Side-chain edits in a nanobody against 6-carboxy-5,6,7,8-tetrahydropterin synthase

The target was bacterial 6-carboxy-5,6,7,8-tetrahydropterin synthase: MKKRLTKIELFKQAMNFSAGHFTIFSDSERENLHGHSFSVYVMFEAEVTNNGMTFDYGIYKEIILNICQFLDEVFLLPLKNPYLKIEEFDEYIYALFNGGKEKIPFLKRDVKLLPVRNITVEELSHWFLQQLLVNVQENQEHLIQTIEVKIFSGPGQSGSSFWSKK

The starting nanobody, numbered sequentially along its chain, was: EVQLVESGGGVVQPGGSLRLSCAASGFTLSFVLSYWYRQAAGIERELIATIANDGDISYVDSVKGRFTISRDNSENTMYLQMNSLRAEDTGLYYCAREVFTSREYIYWGQGTLVTVSS

Predicted complex (target, then binder):
Amino acid sequence: MKKRLTKIELFKQAMNFSAGHFTIFSDSERENLHGHSFSVYVMFEAEVTNNGMTFDYGIYKEIILNICQFLDEVFLLPLKNPYLKIEEFDEYIYALFNGGKEKIPFLKRDVKLLPVRNITVEELSHWFLQQLLVNVQENQEHLIQTIEVKIFSGPGQSGSSFWSKK
Amino acid sequence: EVQLVESGGGVVQPGGSLRLSCAASGFTLSFVLSYWYRQAAGIERELIATIANDGDISYVDSVKGRFTISRDNSENTMYLQMNSLRAEDTGLYYCAREVFTSREYIYWGQGTLVTVSS
Repeated sequence: MKKRLTKIELFKQAMNFSAGHFTIFSDSERENLHGHSFSVYVMFEAEVTNNGMTFDYGIYKEIILNICQFLDEVFLLPLKNPYLKIEEFDEYIYALFNGGKEKIPFLKRDVKLLPVRNITVEELSHWFLQQLLVNVQENQEHLIQTIEVKIFSGPGQSGSSFWSKK
Repeated sequence: EVQLVESGGGVVQPGGSLRLSCAASGFTLSFVLSYWYRQAAGIERELIATIANDGDISYVDSVKGRFTISRDNSENTMYLQMNSLRAEDTGLYYCAREVFTSREYIYWGQGTLVTVSS
């Protein structure tokens, strides 16, 4: 007998972060520095037990909020972009672009370096999903079948990443 | 319970090599995003390399091509192979993991000292 599936959606008002960024298009083209109030939506598709319950998704509410706080009020820079070099010196991080012709200084405390290729909703949703999967694996959440993370850079503008149990 | 223990630090001449180890206990290293950081005296910790749970790797530019991060899942140990060492690589080297079940976000090891002396 197949077990019934249900979707648990977490999209609370507090699941957001304000961050600065710019998108890189080529070795010589990028956006100017700017930012968004990013919103985060997470969906878990899970099996329903005989007691009519799934798993403790309250734990994941806290994890989502902590990740949002980690990303909040910083400038995000990508470690894996082939056109951007990151140099650190004393209390500063320098973002070098356009073959070194453009040099943007930041205080280290104002920056978060992410192991992503670009600061886009595509990459942010993937990175965010990977952090949730850490806890899914450590907690042995065998009832969860799929996860979606969707990140909005504004109303009606978003990117999603998906995970499915094999 | 959760522990990260670095080892392999020491004194080396410029141009030399060292291999650092980070032994993890209380969790499975291949389930987490893991990091190497370093800290020179009087400076904040600097991220140098990452390895994701799926094995995806990244480096900051100052070490790219000289340092190699790797993981041995059977030994639950992460490594940092450091080649072509320079005086500016001197510092305390930490391994770390992300922890989003708490407000601290990063769990740190105790560090291992690397000294590159001329």

All structures and binding effects described here were predicted by computation, and none was measured in an experiment.

Mutant 1. Y105→I, in the nanobody's CDR3, was predicted to bind far more weakly than the starting design. The tyrosine had rested against the target's helical residues N66, Q69 and F70 and hydrogen-bonded to Q69. With isoleucine, the nanobody could not be placed reliably, suggesting that a short, branched side chain was a poor substitute for a flat ring. The start remained the working design.

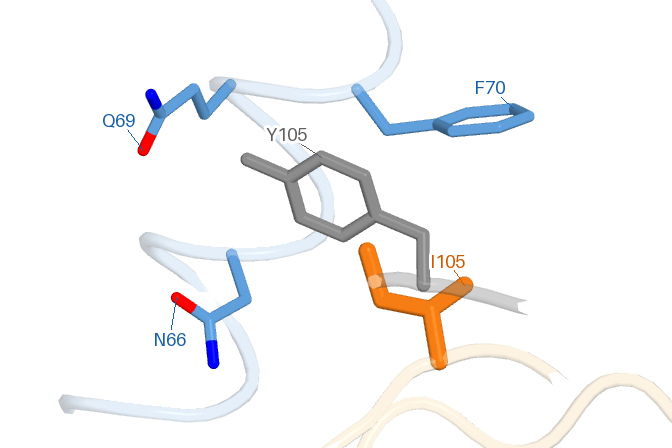
Y105→I beside target N66, Q69 and F70, with the old side chain in gray, the new one in orange and the target's residues in blue. Throughout, dashed lines are the polar contacts of just the one model drawn; a bond that most other predictions lack is treated as absent in the text.

Mutant 2. T101→L, also in CDR3, was predicted to be very harmful and was dropped. Threonine had lain against target I63, whereas the mutant had no dependable binding position. Leucine might seem a natural partner for isoleucine, but it is larger than threonine and may not have fitted.

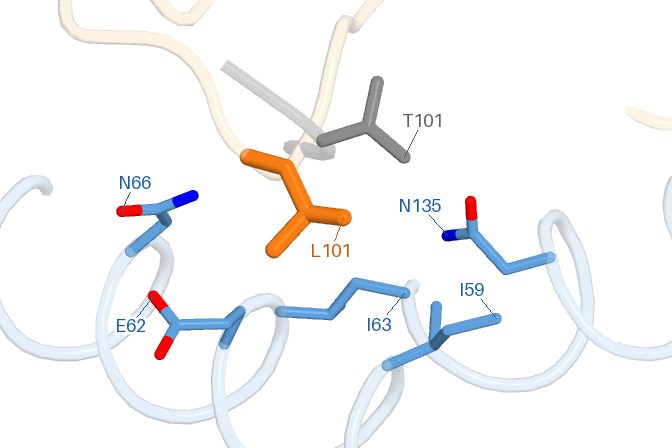
T101→L laid onto the earlier design's pose, near target E62, I63 and N66.

Mutant 3. With Y105→F, the nanobody was predicted to bind more tightly. Phenylalanine kept the contacts with target N66, Q69 and F70 while giving up the hydrogen bond to Q69. The ring therefore seemed to be the useful part, and the hydroxyl's bond may not have repaid the cost of drawing a polar group out of water. This mutant became the working design.

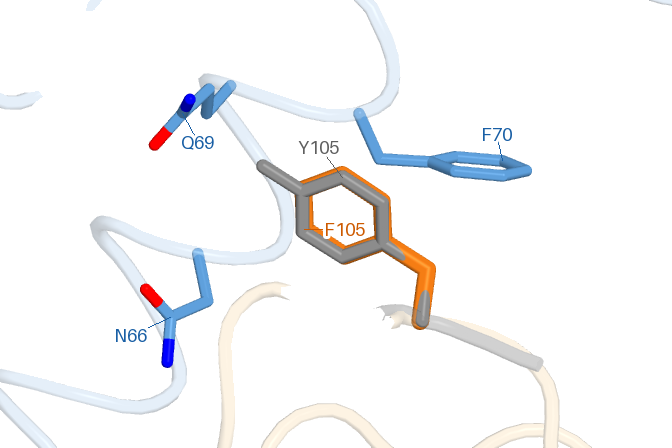
Y105→F with target N66, Q69 and F70.

Mutant 4. The CDR1 edit L33→K was predicted to weaken binding greatly and was not kept. Leucine had only grazed target W127 and Q131, yet lysine left no credible complex. A charge may have been costly in this partly nonpolar setting, or the leucine may have supported the nanobody's own loops.

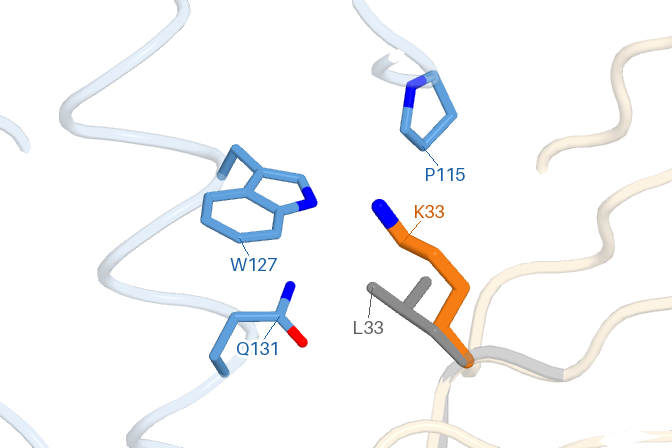
L33→K overlaid on the earlier design's pose, with target P115, W127 and Q131.

Mutant 5. V32→W, in CDR1, was predicted to bind much more weakly, leaving the working design unchanged. Valine had made a compact hydrophobic contact with V134 on a target helix. The mutant's placement was uncertain, plausibly because tryptophan needed more room than the site offered.

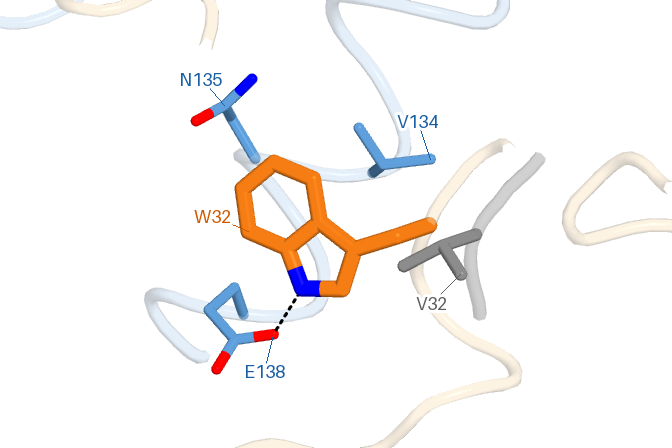
V32→W near target V134, N135 and E138.

Mutant 6. F100→Y, in CDR3, was predicted to be severely harmful and was discarded. Phenylalanine had nestled among target I67, F70, W127 and Q131, with its backbone hydrogen-bonded to target N66. No trustworthy arrangement emerged for the mutant. Tyrosine adds only a hydroxyl, so this largely hydrophobic pocket probably lacked either the space or a polar partner for it.

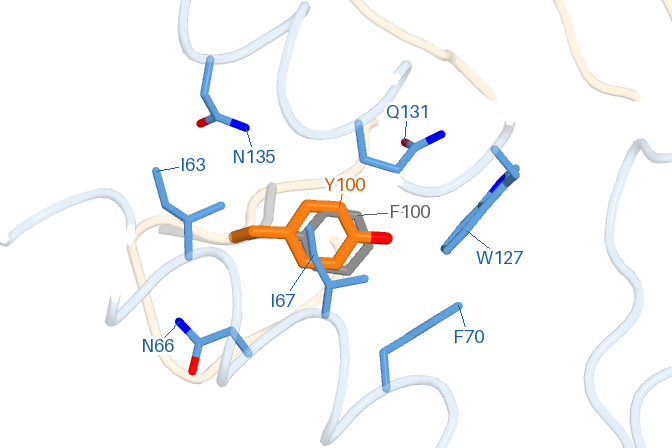
F100→Y among target N66, I67, F70, W127 and Q131.

Mutant 7. E98→H, in CDR3, was predicted to be helpful. Glutamate had made only a glancing contact with target Q131, while histidine lay against target F70. Exchanging a negative charge for a usually neutral ring likely suited this aromatic part of the surface. The working design now carried Y105→F/E98→H.

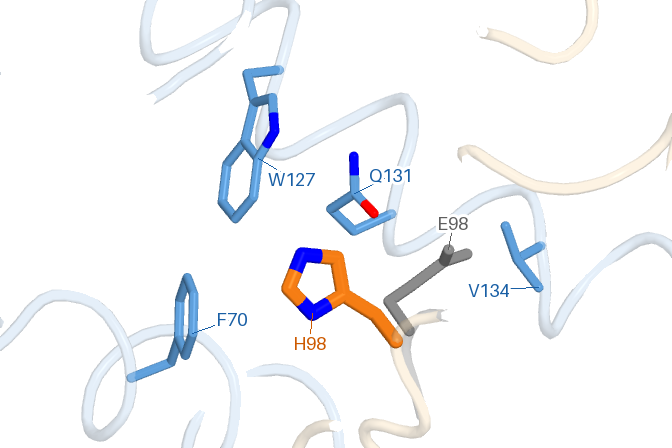
E98→H with target F70, W127, Q131 and V134.

Mutant 8. The neighboring edit R97→H was predicted to make binding far weaker and was rejected. Arginine had formed a salt bridge with target E138, and the mutant could not be positioned with any certainty. Histidine is shorter and mostly uncharged, so it probably could not sustain that pairing.

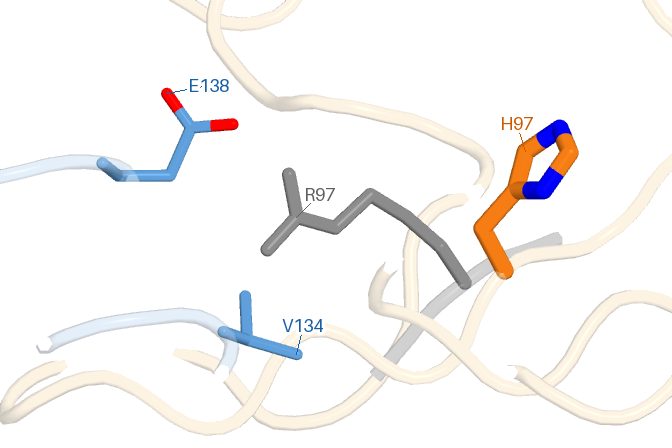
R97→H near target V134 and E138.

Mutant 9. V32→Y was predicted to bind more weakly than the working design. Tyrosine kept the contact with target V134 and also reached target E138, as did the nanobody's F31. However, the salt bridge from nanobody R97 to E138 disappeared. The larger side chain seemed to have gained contacts at the expense of a more valuable one, and valine stayed.

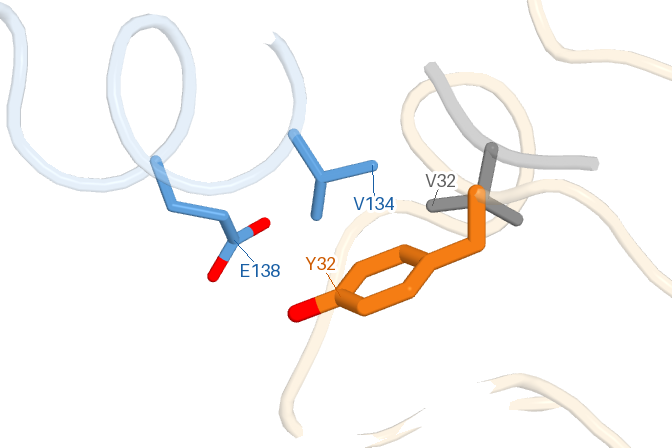
V32→Y beside target V134 and E138.

Mutant 10. F27→R, in CDR1, was predicted to be very harmful and was set aside. Phenylalanine had just brushed target E138. Although arginine could in principle pair with that acid, the mutant had no well-defined bound position. So faint a contact did not explain the loss; the phenylalanine may instead have helped hold CDR1 in shape.

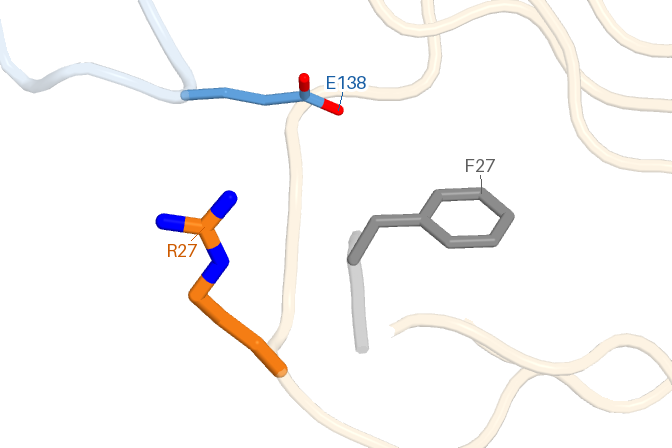
F27→R laid onto the earlier design's pose, with target E138.

Mutant 11. Weaker binding was predicted for T50→Y, in CDR2. Threonine had rested on P115 in a target loop. Tyrosine kept that contact and spread onto target L79 and K80, but nanobody S58 lost its contact with K80. The bulky ring may have crowded a neighbor that already fitted well, and threonine was retained.

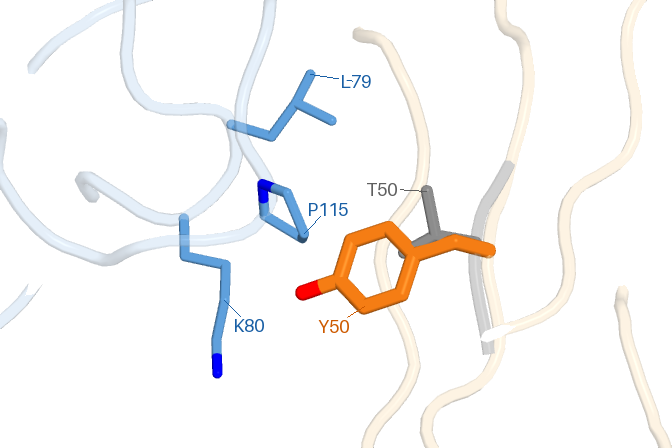
T50→Y with target L79, K80 and P115.

Mutant 12. Y59→K, in CDR2, was predicted to be harmless, with binding about unchanged. Tyrosine had skimmed target L79, and lysine made no consistent contact. The position appeared peripheral enough to accept a charge, but the edit was not carried forward.

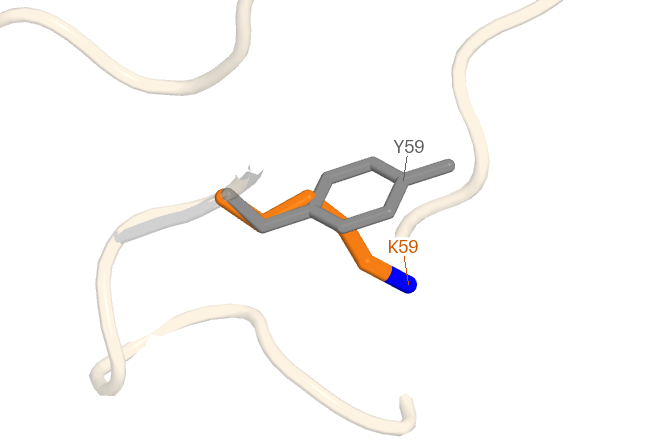
Y59→K, with no target residue close enough to be drawn.

Mutant 13. F31→S, in CDR1, was predicted to bind about as tightly as the working design. Phenylalanine had leaned on target Q137, while serine made only faint contact with target V134 and Q137. The ring's contact with that polar side chain apparently contributed little. The working design kept F31.

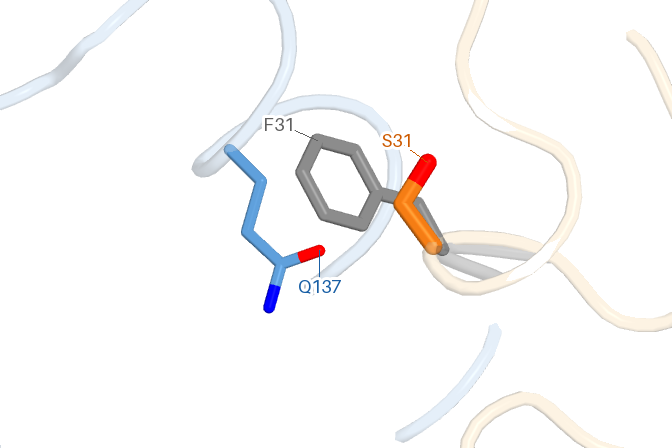
F31→S beside target Q137.

Mutant 14. Tighter binding was predicted for S34→M, in CDR1. Neither serine nor methionine consistently touched the target, so the contacts did not explain the gain. Methionine may have filled space within the nanobody and steadied its binding loops. The working design became Y105→F/E98→H/S34→M.

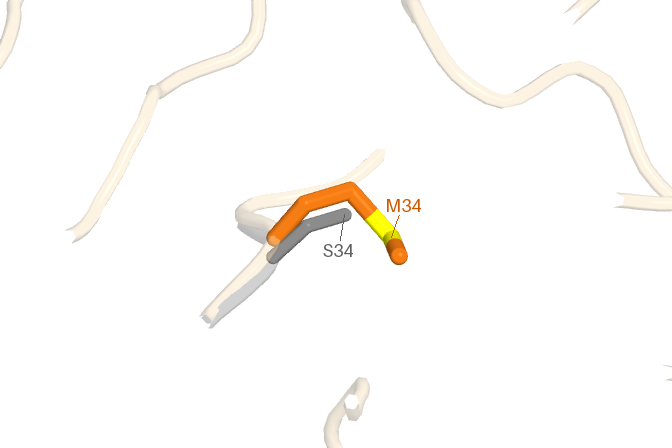
S34→M, with no target residue near enough to be shown.

Mutant 15. F31→Q was predicted to be harmless but offered no advantage and was not adopted. The ring's contact with target Q137 gave way to light touches on target V134 and Q137. Together with the serine mutant, this suggested that position 31 tolerated polar side chains of different lengths.

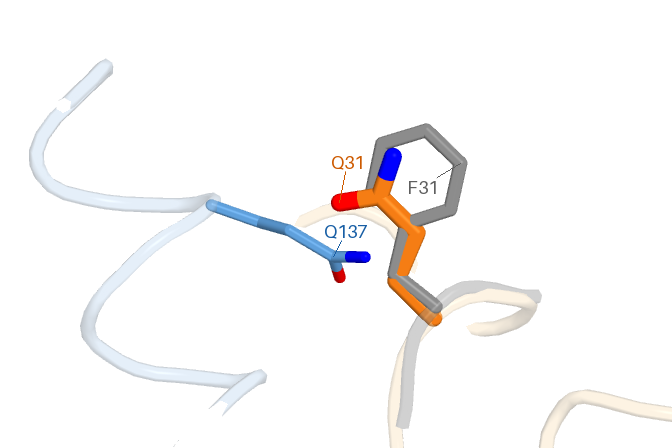
F31→Q beside target Q137.

Mutant 16. With R97→V, the nanobody was predicted to bind far more weakly, so arginine stayed. Valine could not reproduce the salt bridge to target E138, and no reliable complex was obtained. As with histidine, the likely problem was the loss of arginine's reach and positive charge.

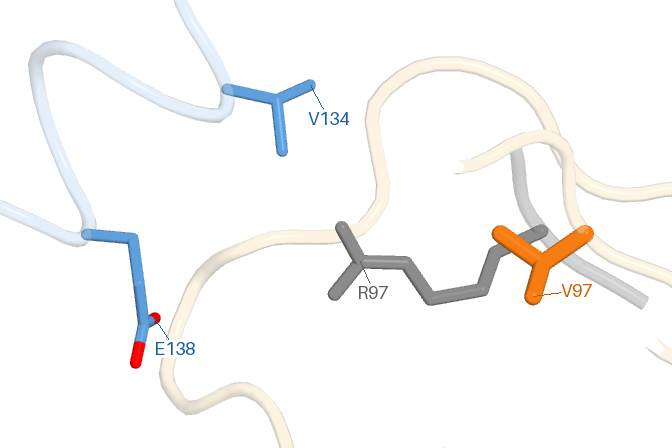
R97→V near target V134 and E138.

Mutant 17. F105→Y, which restored the starting residue, was predicted to be harmful. Tyrosine kept the contacts with target N66, Q69 and F70 and regained the hydrogen bond to Q69, while nanobody S58 picked up a contact with target L79. As in mutant 3, the hydroxyl seemed to cost more than its bond returned. Phenylalanine remained in the working design.

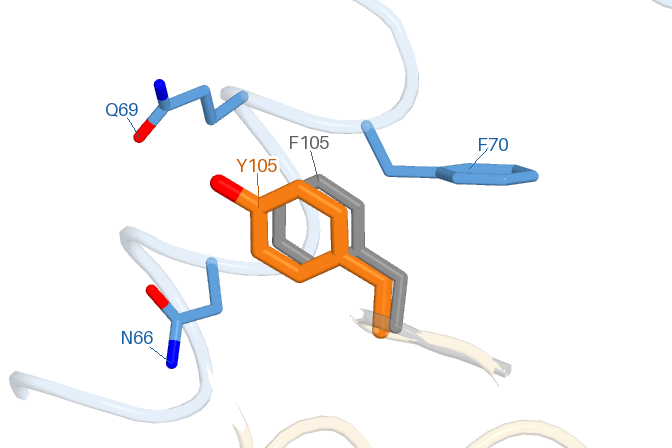
F105→Y with target N66, Q69 and F70.

Mutant 18. F100→Y, now made with H98 and M34 present in the nanobody, was again predicted to bind far more weakly and was dropped. Tyrosine kept the backbone hydrogen bond to target N66 and the contacts with target N66, I67, F70 and Q131, but lost W127. Nanobody R103 gained a hydrogen bond to target N66 and a contact with target Q69, while nanobody L47 parted from target L79. The hydroxyl may have kept the ring from seating fully, shifting the interface around it.

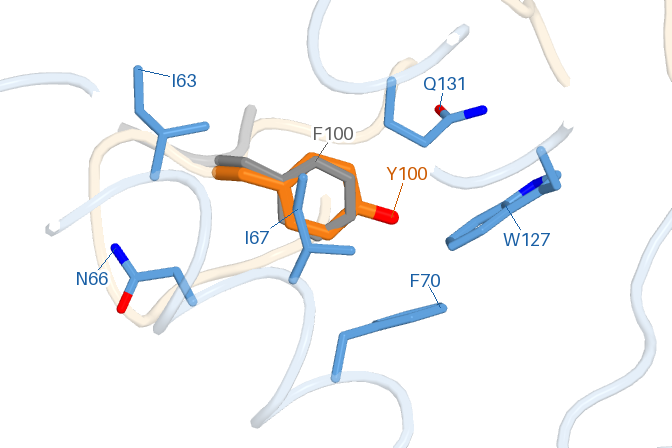
F100→Y among target I63, N66, I67, F70, W127 and Q131.

The best design overall was mutant 14, carrying S34→M/E98→H/Y105→F. It was predicted to bind far more tightly than the start, and its interface was modelled with confidence.

Its sequence was: EVQLVESGGGVVQPGGSLRLSCAASGFTLSFVLMYWYRQAAGIERELIATIANDGDISYVDSVKGRFTISRDNSENTMYLQMNSLRAEDTGLYYCARHVFTSREFIYWGQGTLVTVSS

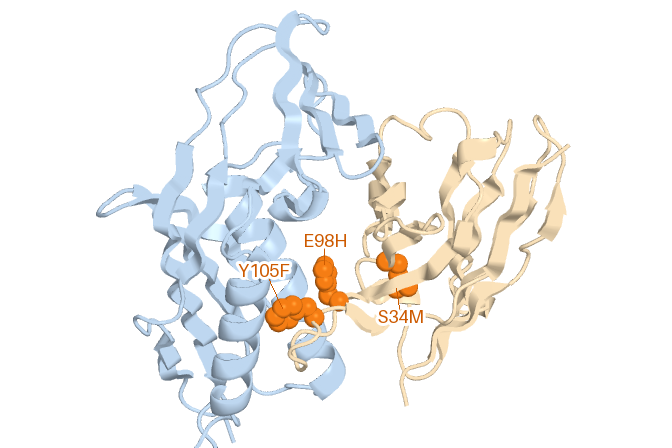
The whole final complex, with the target in pale blue, the nanobody in pale orange and the side chains changed by S34→M/E98→H/Y105→F as orange spheres.

Against this target, the predictions favored CDR3 rings laid over the helical surface around target F70 and W127. Nanobody position 100 strongly preferred phenylalanine to tyrosine, and position 105 preferred phenylalanine to tyrosine and tyrosine to isoleucine. At nanobody position 98, histidine was favored over glutamate and reached both target aromatics in the final model. The predictions also favored arginine at nanobody position 97, paired with target E138, and methionine at position 34, despite its lack of a steady target contact.

Around that core, compact side chains were preferred: nanobody V32 against target V134, nanobody T50 against target P115 and nanobody T101 against target I63. Nanobody positions 31 and 59 accepted the polar replacements tried. The salt bridge from nanobody D56 to target K80 and the hydrogen bond from nanobody D61 to the backbone of target I86 were present but untested. The predictions argued against enlarging the nanobody's compact residues, adding hydroxyls to its F100 or F105, removing its R97, or replacing its hydrophobic F27 or L33 with a positive charge.